# A nanobody against a YceI-like protein

The target is a lipid/polyisoprenoid-binding YceI-like domain-containing protein from leotiomyceta: MSGFASLQPALTARLTFKPPVVIGNVNRGGQQFIALINEGGSLKSEPGFSPAVDAEFVFGTDHFWVSPDQSYATIDVKAAMKNADGATISYMYNGIIEINEEFGKILMGSPDAKTVDFGLVFTHTGASPLKGLENARFVGTSRFIMEEGKPQVIEMKISKIVKGQ

The starting binder is a nanobody of 121 residues: QVQLVESGGGSVQAGGSLRLSCAASGYTDSIFGMAWFRQAPGKGDERVAVISRYFGKTNYADSVKGRFTISQDNAKNTVYLQMNSLKPEDTALYYCASREWTEYGWRYVNWGQGTQVTVSS

The site combines target strands bearing Val22, Gln31 and Phe33, a helix bearing Leu107 and Met108, and loops around Pro20, Pro111 and Gln152. Numbering is sequential along each chain rather than by antibody convention, and mutations are always in the binder. All structures and binding effects here come from a predictive model, not from experiments.

## CDR3 and the neighbouring loops

What happens with W101F and G105E? In CDR3, Trp101 covers target Phe17 through Pro20 and hydrogen-bonds to the Phe17 backbone, while Gly105 grazes target Lys150 and Pro151.

The pair is predicted to be very damaging. Phe101, which lacks a side-chain hydrogen-bond donor, keeps only target Lys18 and Pro19. Binder Arg99 also loses its salt bridge to target Glu148, perhaps because Glu105 disturbs the loop.

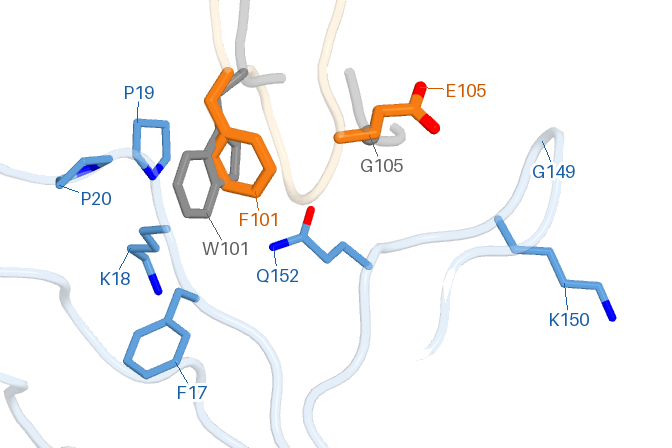
W101F and G105E near target Phe17 to Pro20, with old side chains gray, new ones orange and target residues blue. In every panel, a dashed line is a polar contact in that particular model; the text follows the consensus of the predictions, so the two can differ.

How do F32L, K57S, R107H and Y108K fare? Phe32 in CDR1 rests on target Pro20, and Lys57 in CDR2 on target Met108. Arg107 bonds to the target's Gly149 backbone, and Tyr108 brushes its Pro111.

This candidate is much less likely to bind, by the model. No reliable placement emerges, so the cause cannot be traced.

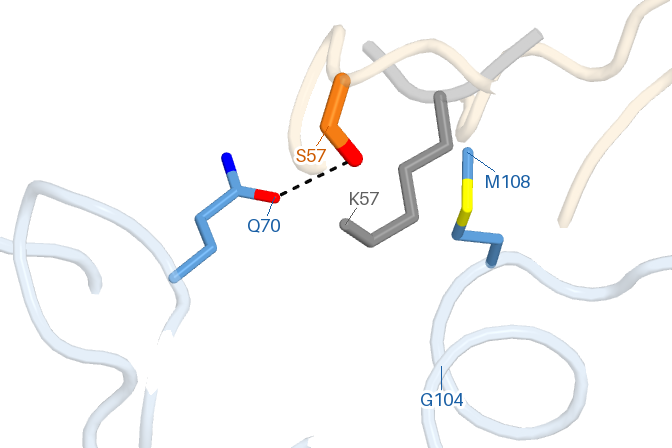
K57S beside target Gln70, Gly104 and Met108.

What follows from D29Y, R99K, W101L and W106K? Asp29 touches target Val22, and Trp101 covers the target's Phe17 loop. Arg99 engages target Gly109, Pro111 and Glu148, while Trp106 meets target Gly109 and Gln152.

The calculation strongly disfavors the set and finds no dependable binding arrangement. Removing both tryptophans plausibly costs too much packing surface.

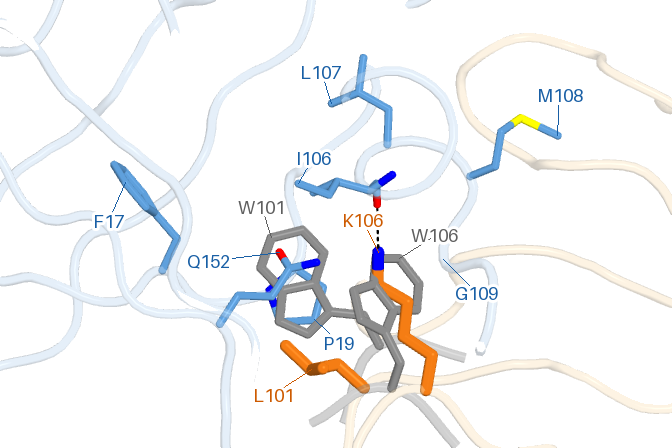
W101L and W106K near target Phe17, Pro19, Gly109 and Gln152.

How does a candidate with F32W, K57R, N59S and W101Y compare? Phe32 and Lys57 lie on target Pro20 and Met108 respectively, Asn59 has no stable partner, and Trp101 bonds to target Phe17.

The combination is predicted to be advantageous and becomes the best design so far. Trp32 extends to target Phe33, Arg57 hydrogen-bonds to target Gln70, and Tyr101 bonds to the target's Gln152 backbone. Broader packing and added polar contacts probably help, though no mutation can be credited alone.

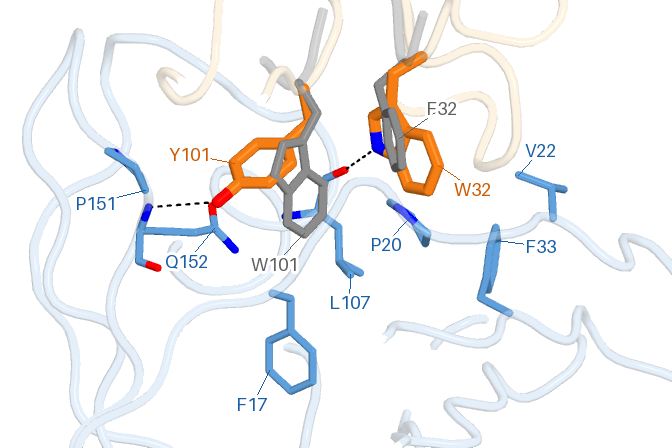
W101Y and F32W among target Phe17, Pro20, Phe33 and Gln152.

What do R99Y, Y101R, R107K and Y108D do to this design? These CDR3 residues contact the target at Gly109, Pro111 and Glu148 (Arg99), Phe17 to Pro19 and Gln152 (Tyr101), Gly149 (Arg107) and, faintly, Pro111 (Tyr108).

Binding is far less likely, by the model. The nanobody shifts, Arg101 turns toward target Leu107, and the other new residues find no lasting partners. Losing the arginines' polar anchors probably contributes.

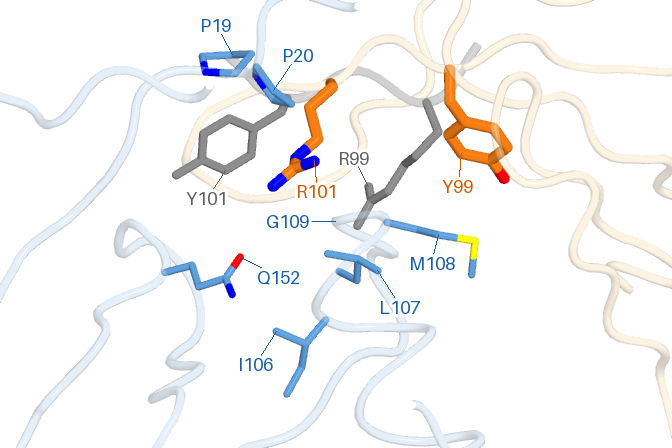
Y101R and R99Y near target Pro19, Leu107 and Gly109.

What about T58K, R99A, Y104I and R107H? Thr58 skims target Met108, and Tyr104 skims target Gly149 to Pro151. Arg99 and Arg107 hold target Glu148 and Gly149 respectively.

The candidate is heavily disfavored by the calculation. Ile104 settles against target Lys150 and Pro151, but Ala99 and His107 disengage. The binder moves, breaking the salt bridge between framework Arg47 and target Asp112. The added packing apparently cannot replace these polar links.

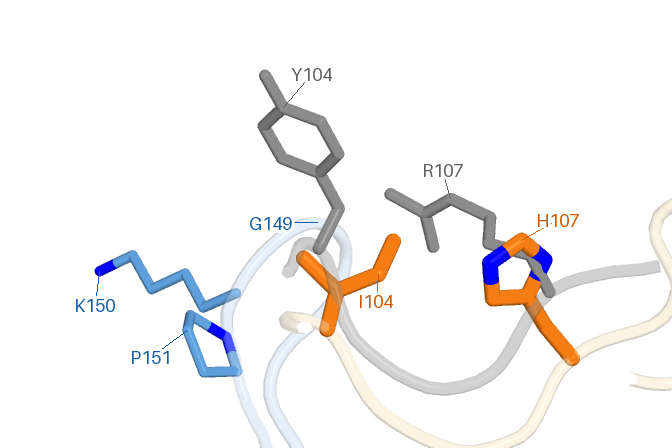
Y104I and R107H beside target Gly149, Lys150 and Pro151.

Where do R57L, S59N, Y101W and R107K lead? Arg57 bonds to target Gln70, and Ser59 grazes target Met108. Tyr101 and Arg107 bond to the target backbone at Gln152 and Gly149.

Together they are predicted to be damaging. Leu57 retains packing on target Gly104 and Met108, and Trp101 covers target Phe17 to Pro20. However, the hydrogen bonds from positions 57, 101 and 107 disappear, a likely cause of the decline.

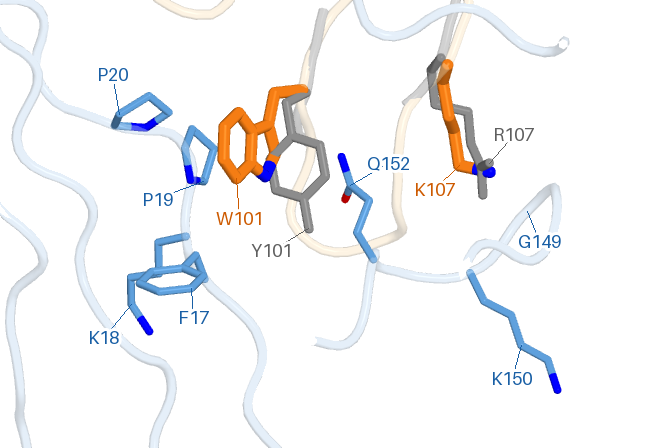
Y101W and R107K near target Phe17 to Pro20, Gly149 and Gln152.

## CDR2, the target helix and the strands

What is the effect of V50M alone? Val50, in CDR2, sits against target Met108.

The calculation favors this mutation, and it is carried forward. Met50 keeps that contact and reaches target Ser110. Its longer, flexible, nonpolar side chain probably fills space that valine leaves open at the end of the helix.

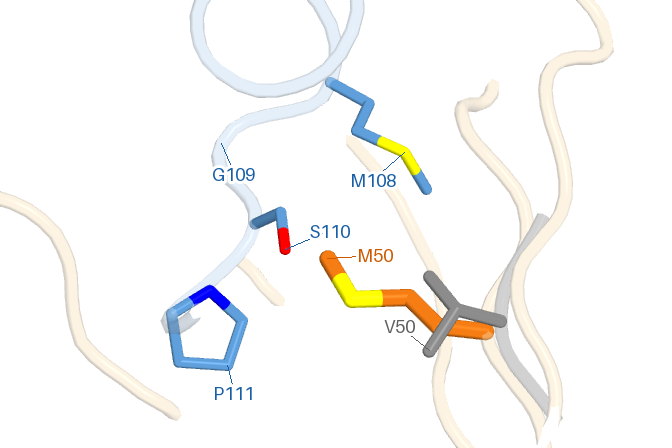
V50M beside target Met108 to Pro111.

How do Y54L and Y108W compare with the best design so far? Tyr54 lies on target Val22 and Phe33, with a backbone hydrogen bond to Gln31. Tyr108 only brushes target Pro111.

This candidate is more likely to bind, by the model, and both mutations stay. Leu54 gives up the hydrogen bond but fits against target Val22, Gly24 and Gln31. Trp108 and Met50 now press on target Pro111, and Trp32 reaches target Val22. Closer packing may explain the gain, although the two mutations' shares are unknown.

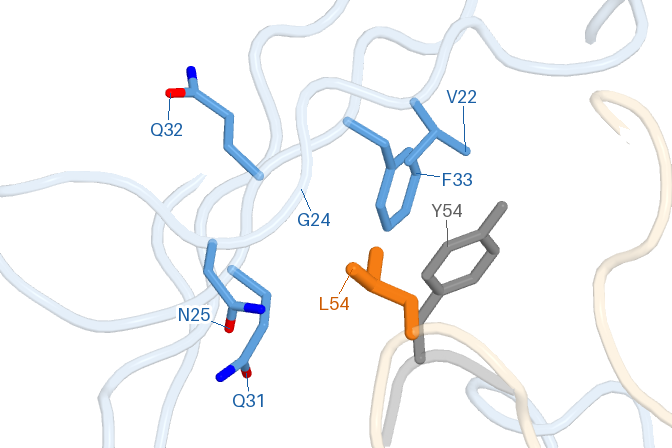
Y54L near target Val22, Gly24, Gln31 and Phe33.

## CDR1 and CDR3 around target Pro20

What results from W32I, S59N, Y101W and W106L? Trp32 now spans target Pro20, Val22, Phe33 and Met108 and bonds to the Leu107 backbone. Ser59 skims target Met108, while Tyr101 and Trp106 both bond to target Gln152.

The set is predicted to be severely damaging, and the model cannot place the binder with confidence. Isoleucine and leucine offer neither tryptophan's breadth nor its donor nitrogen, which may matter here.

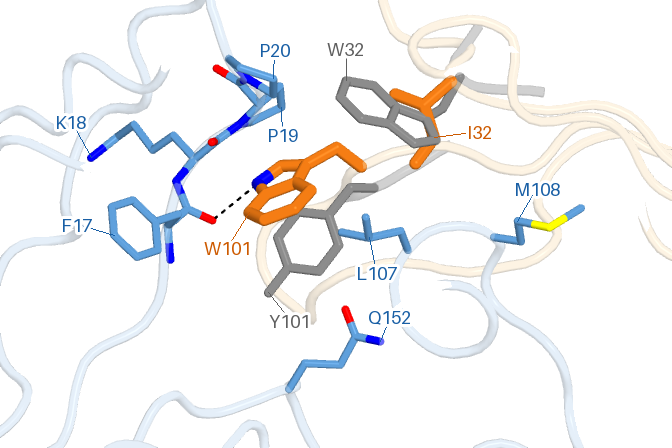
Y101W and W32I near target Pro20, Leu107, Met108 and Gln152.

How does the model treat Y101N with G105L? Tyr101 touches target Lys18, Pro20 and Gln152, and Gly105 lies lightly against target Lys150 and Pro151.

It finds binding much less likely and leaves the complex's geometry uncertain. Asparagine may be too short to span these loops, or leucine may strain a turn suited to glycine.

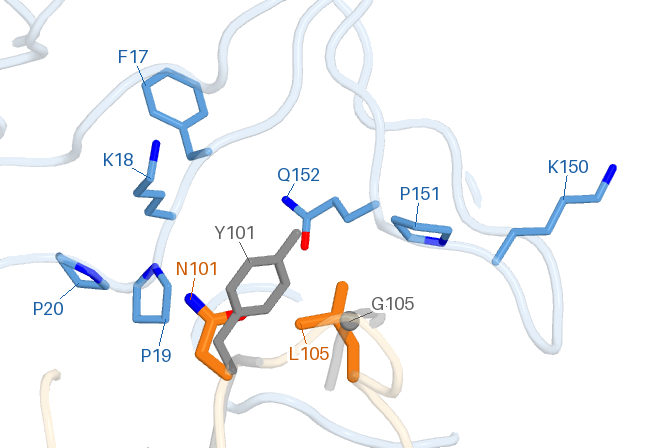
Y101N and G105L near target Lys18, Pro20, Pro151 and Gln152.

And W32I with Y104D? Trp32 links the target's Pro20 loop, strands and helix, whereas Tyr104 merely grazes target Gly149 to Pro151.

The pair is disfavored by the calculation. Asp104 remains peripheral, Ile32 scarcely reaches target Leu107, and binder Met50 and Leu54 lose some packing. The missing tryptophan is the likelier cause, though it is not tested alone.

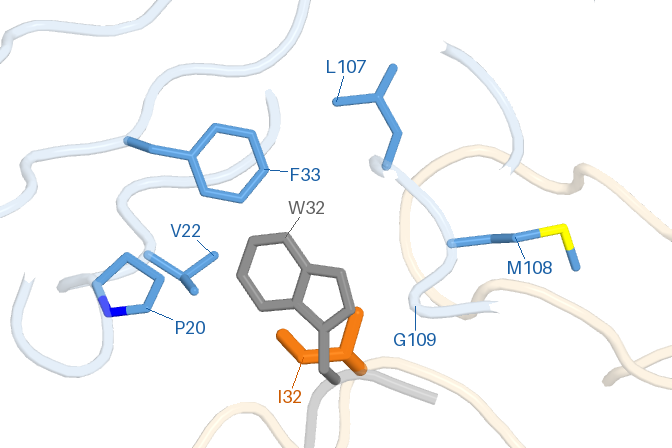
W32I among target Pro20, Val22, Phe33 and Leu107.

## Along CDR2 and into CDR3

What comes of L54H, F55M, T58Y and W106L? Leu54 lies on the target strands, and Phe55 nestles among target Gln31, Phe33, Val66, Gln70 and Leu107. Thr58 brushes target Met108, and Trp106 bonds to target Gln152.

These mutations are predicted to be damaging. His54 recovers tyrosine's earlier contacts, but Met55 packs only against target Phe33 and Leu107. Neither Leu106 nor Tyr101 bonds to target Gln152. Thinner packing and lost hydrogen bonds could both contribute.

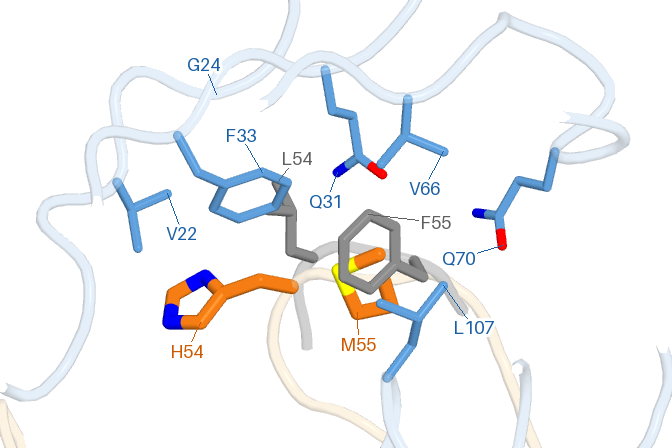
F55M and L54H near target Val22, Gln31, Phe33, Val66 and Leu107.

What does M50V do in this setting? Met50 contacts target Met108, Ser110 and Pro111.

The reversal is strongly disfavored by the calculation. Val50 reaches only target Met108, and binder Trp32 and Leu54 lose packing on the strands. This suggests that methionine's length helps seat the wider interface.

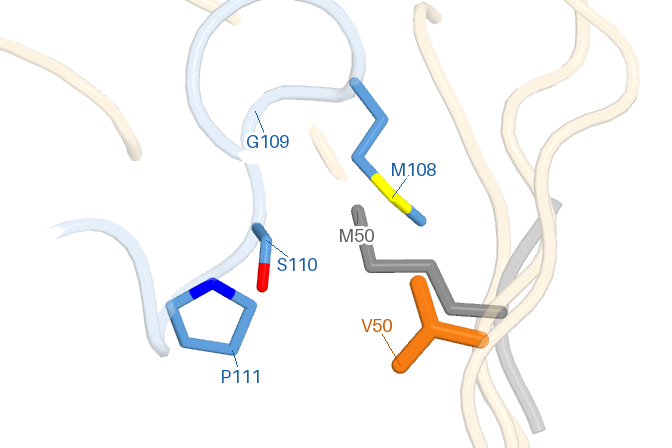
M50V beside target Met108, Ser110 and Pro111.

How does S52F fare? Ser52, in CDR2, rests against target Met108.

The candidate is far less likely to bind, by the model. Phe52 gains target Ser110, but Met50 loses it, and Leu54 slips off target Gly24 and Gln31. The ring probably crowds an already filled space.

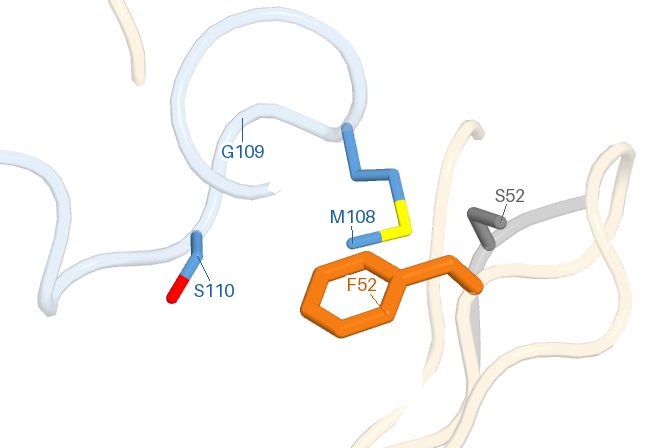
S52F beside target Met108, Gly109 and Ser110.

What happens with R57Y, S59Y, R99Q and Y104T? Arg57 meets target Gln70, Gly104 and Met108, and Arg99 pairs with target Glu148. Ser59 and Tyr104 lightly touch the target's helix and Pro151 loop respectively.

The model predicts a large loss. Tyr57 reaches target Ile99 and Asn100, Tyr59 finds target Pro111, and Gln99 bonds to the target's Met108 backbone. The salt bridges to target Glu148 and Asp112 both vanish, and the new contacts seem unable to compensate.

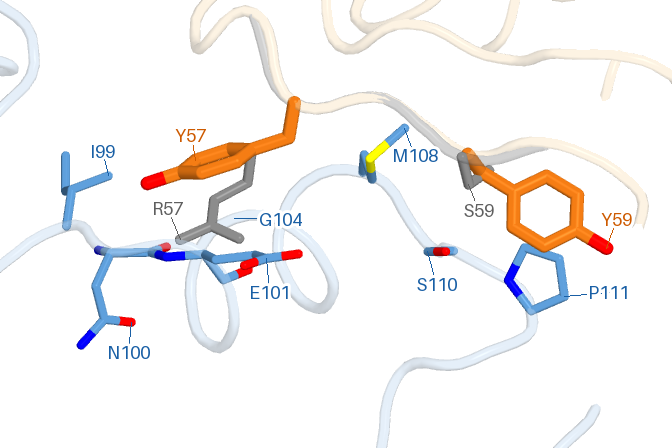
R57Y and S59Y near target Ile99, Asn100, Met108 and Pro111, with the old binder laid onto the new pose.

What is the effect of Y104W? Tyr104 makes only glancing contact with target Gly149 to Pro151.

The mutation is predicted to be tolerated, with essentially no change, and is not kept. Trp104 skims the same residues, so its larger ring apparently adds little.

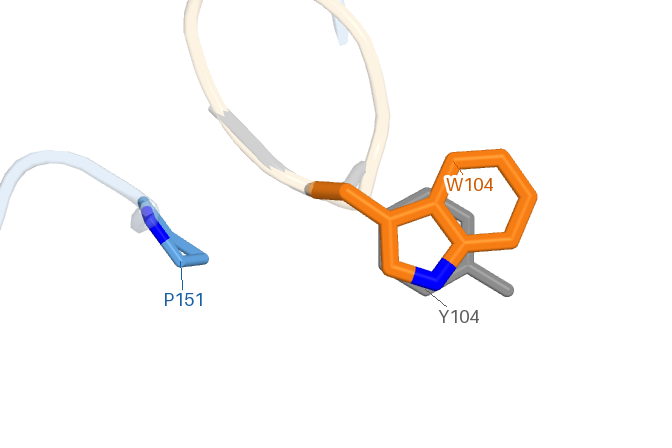
Y104W beside target Pro151.

## What the target wants from a binder

The best design overall carries F32W, V50M, Y54L, K57R, N59S, W101Y and Y108W. It has a confidently modelled interface and is far more likely to bind than the start, by the model.

Its sequence is: QVQLVESGGGSVQAGGSLRLSCAASGYTDSIWGMAWFRQAPGKGDERVAMISRLFGRTSYADSVKGRFTISQDNAKNTVYLQMNSLKPEDTALYYCASREYTEYGWRWVNWGQGTQVTVSS

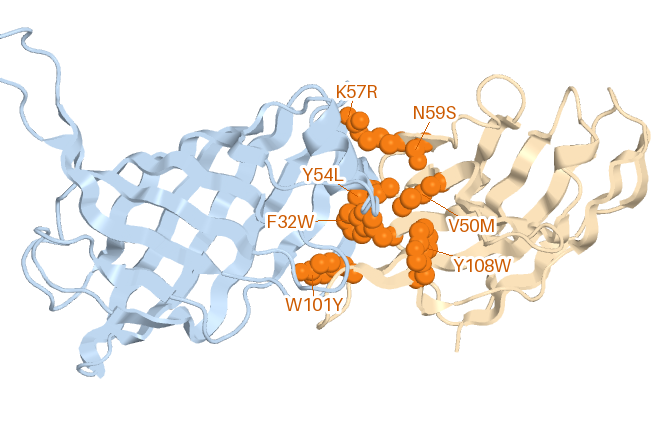
The final complex, with the target pale blue, the binder pale orange and side chains that differ from the start as orange spheres.

The predictions favor close packing around target Met108 and Pro111 and along the neighbouring strands. The clearest evidence is for long, flexible methionine at binder position 50 and for a small residue at 52. Combined mutations also point to broad rings at 32, 55 and 108, with compact leucine at 54.

Around this packing, the predictions favor arginines: binder Arg47 and Arg99 pair with target Asp112 and Glu148, while Arg57 and Arg107 bond to target Gln70 and Gly149. Binder Tyr101 and Trp106 supply rings that also hydrogen-bond to target Gln152. Arg47 is never varied, and the rest change only in groups, so their individual importance is inferred.

The calculations argue against shortening position 50, crowding position 52, or trading the contacting arginines and aromatic rings at 32, 55, 101 and 106 for shorter side chains. Enlarging Gly105 appears only in disfavored candidates, while position 104 accepts either tyrosine or tryptophan.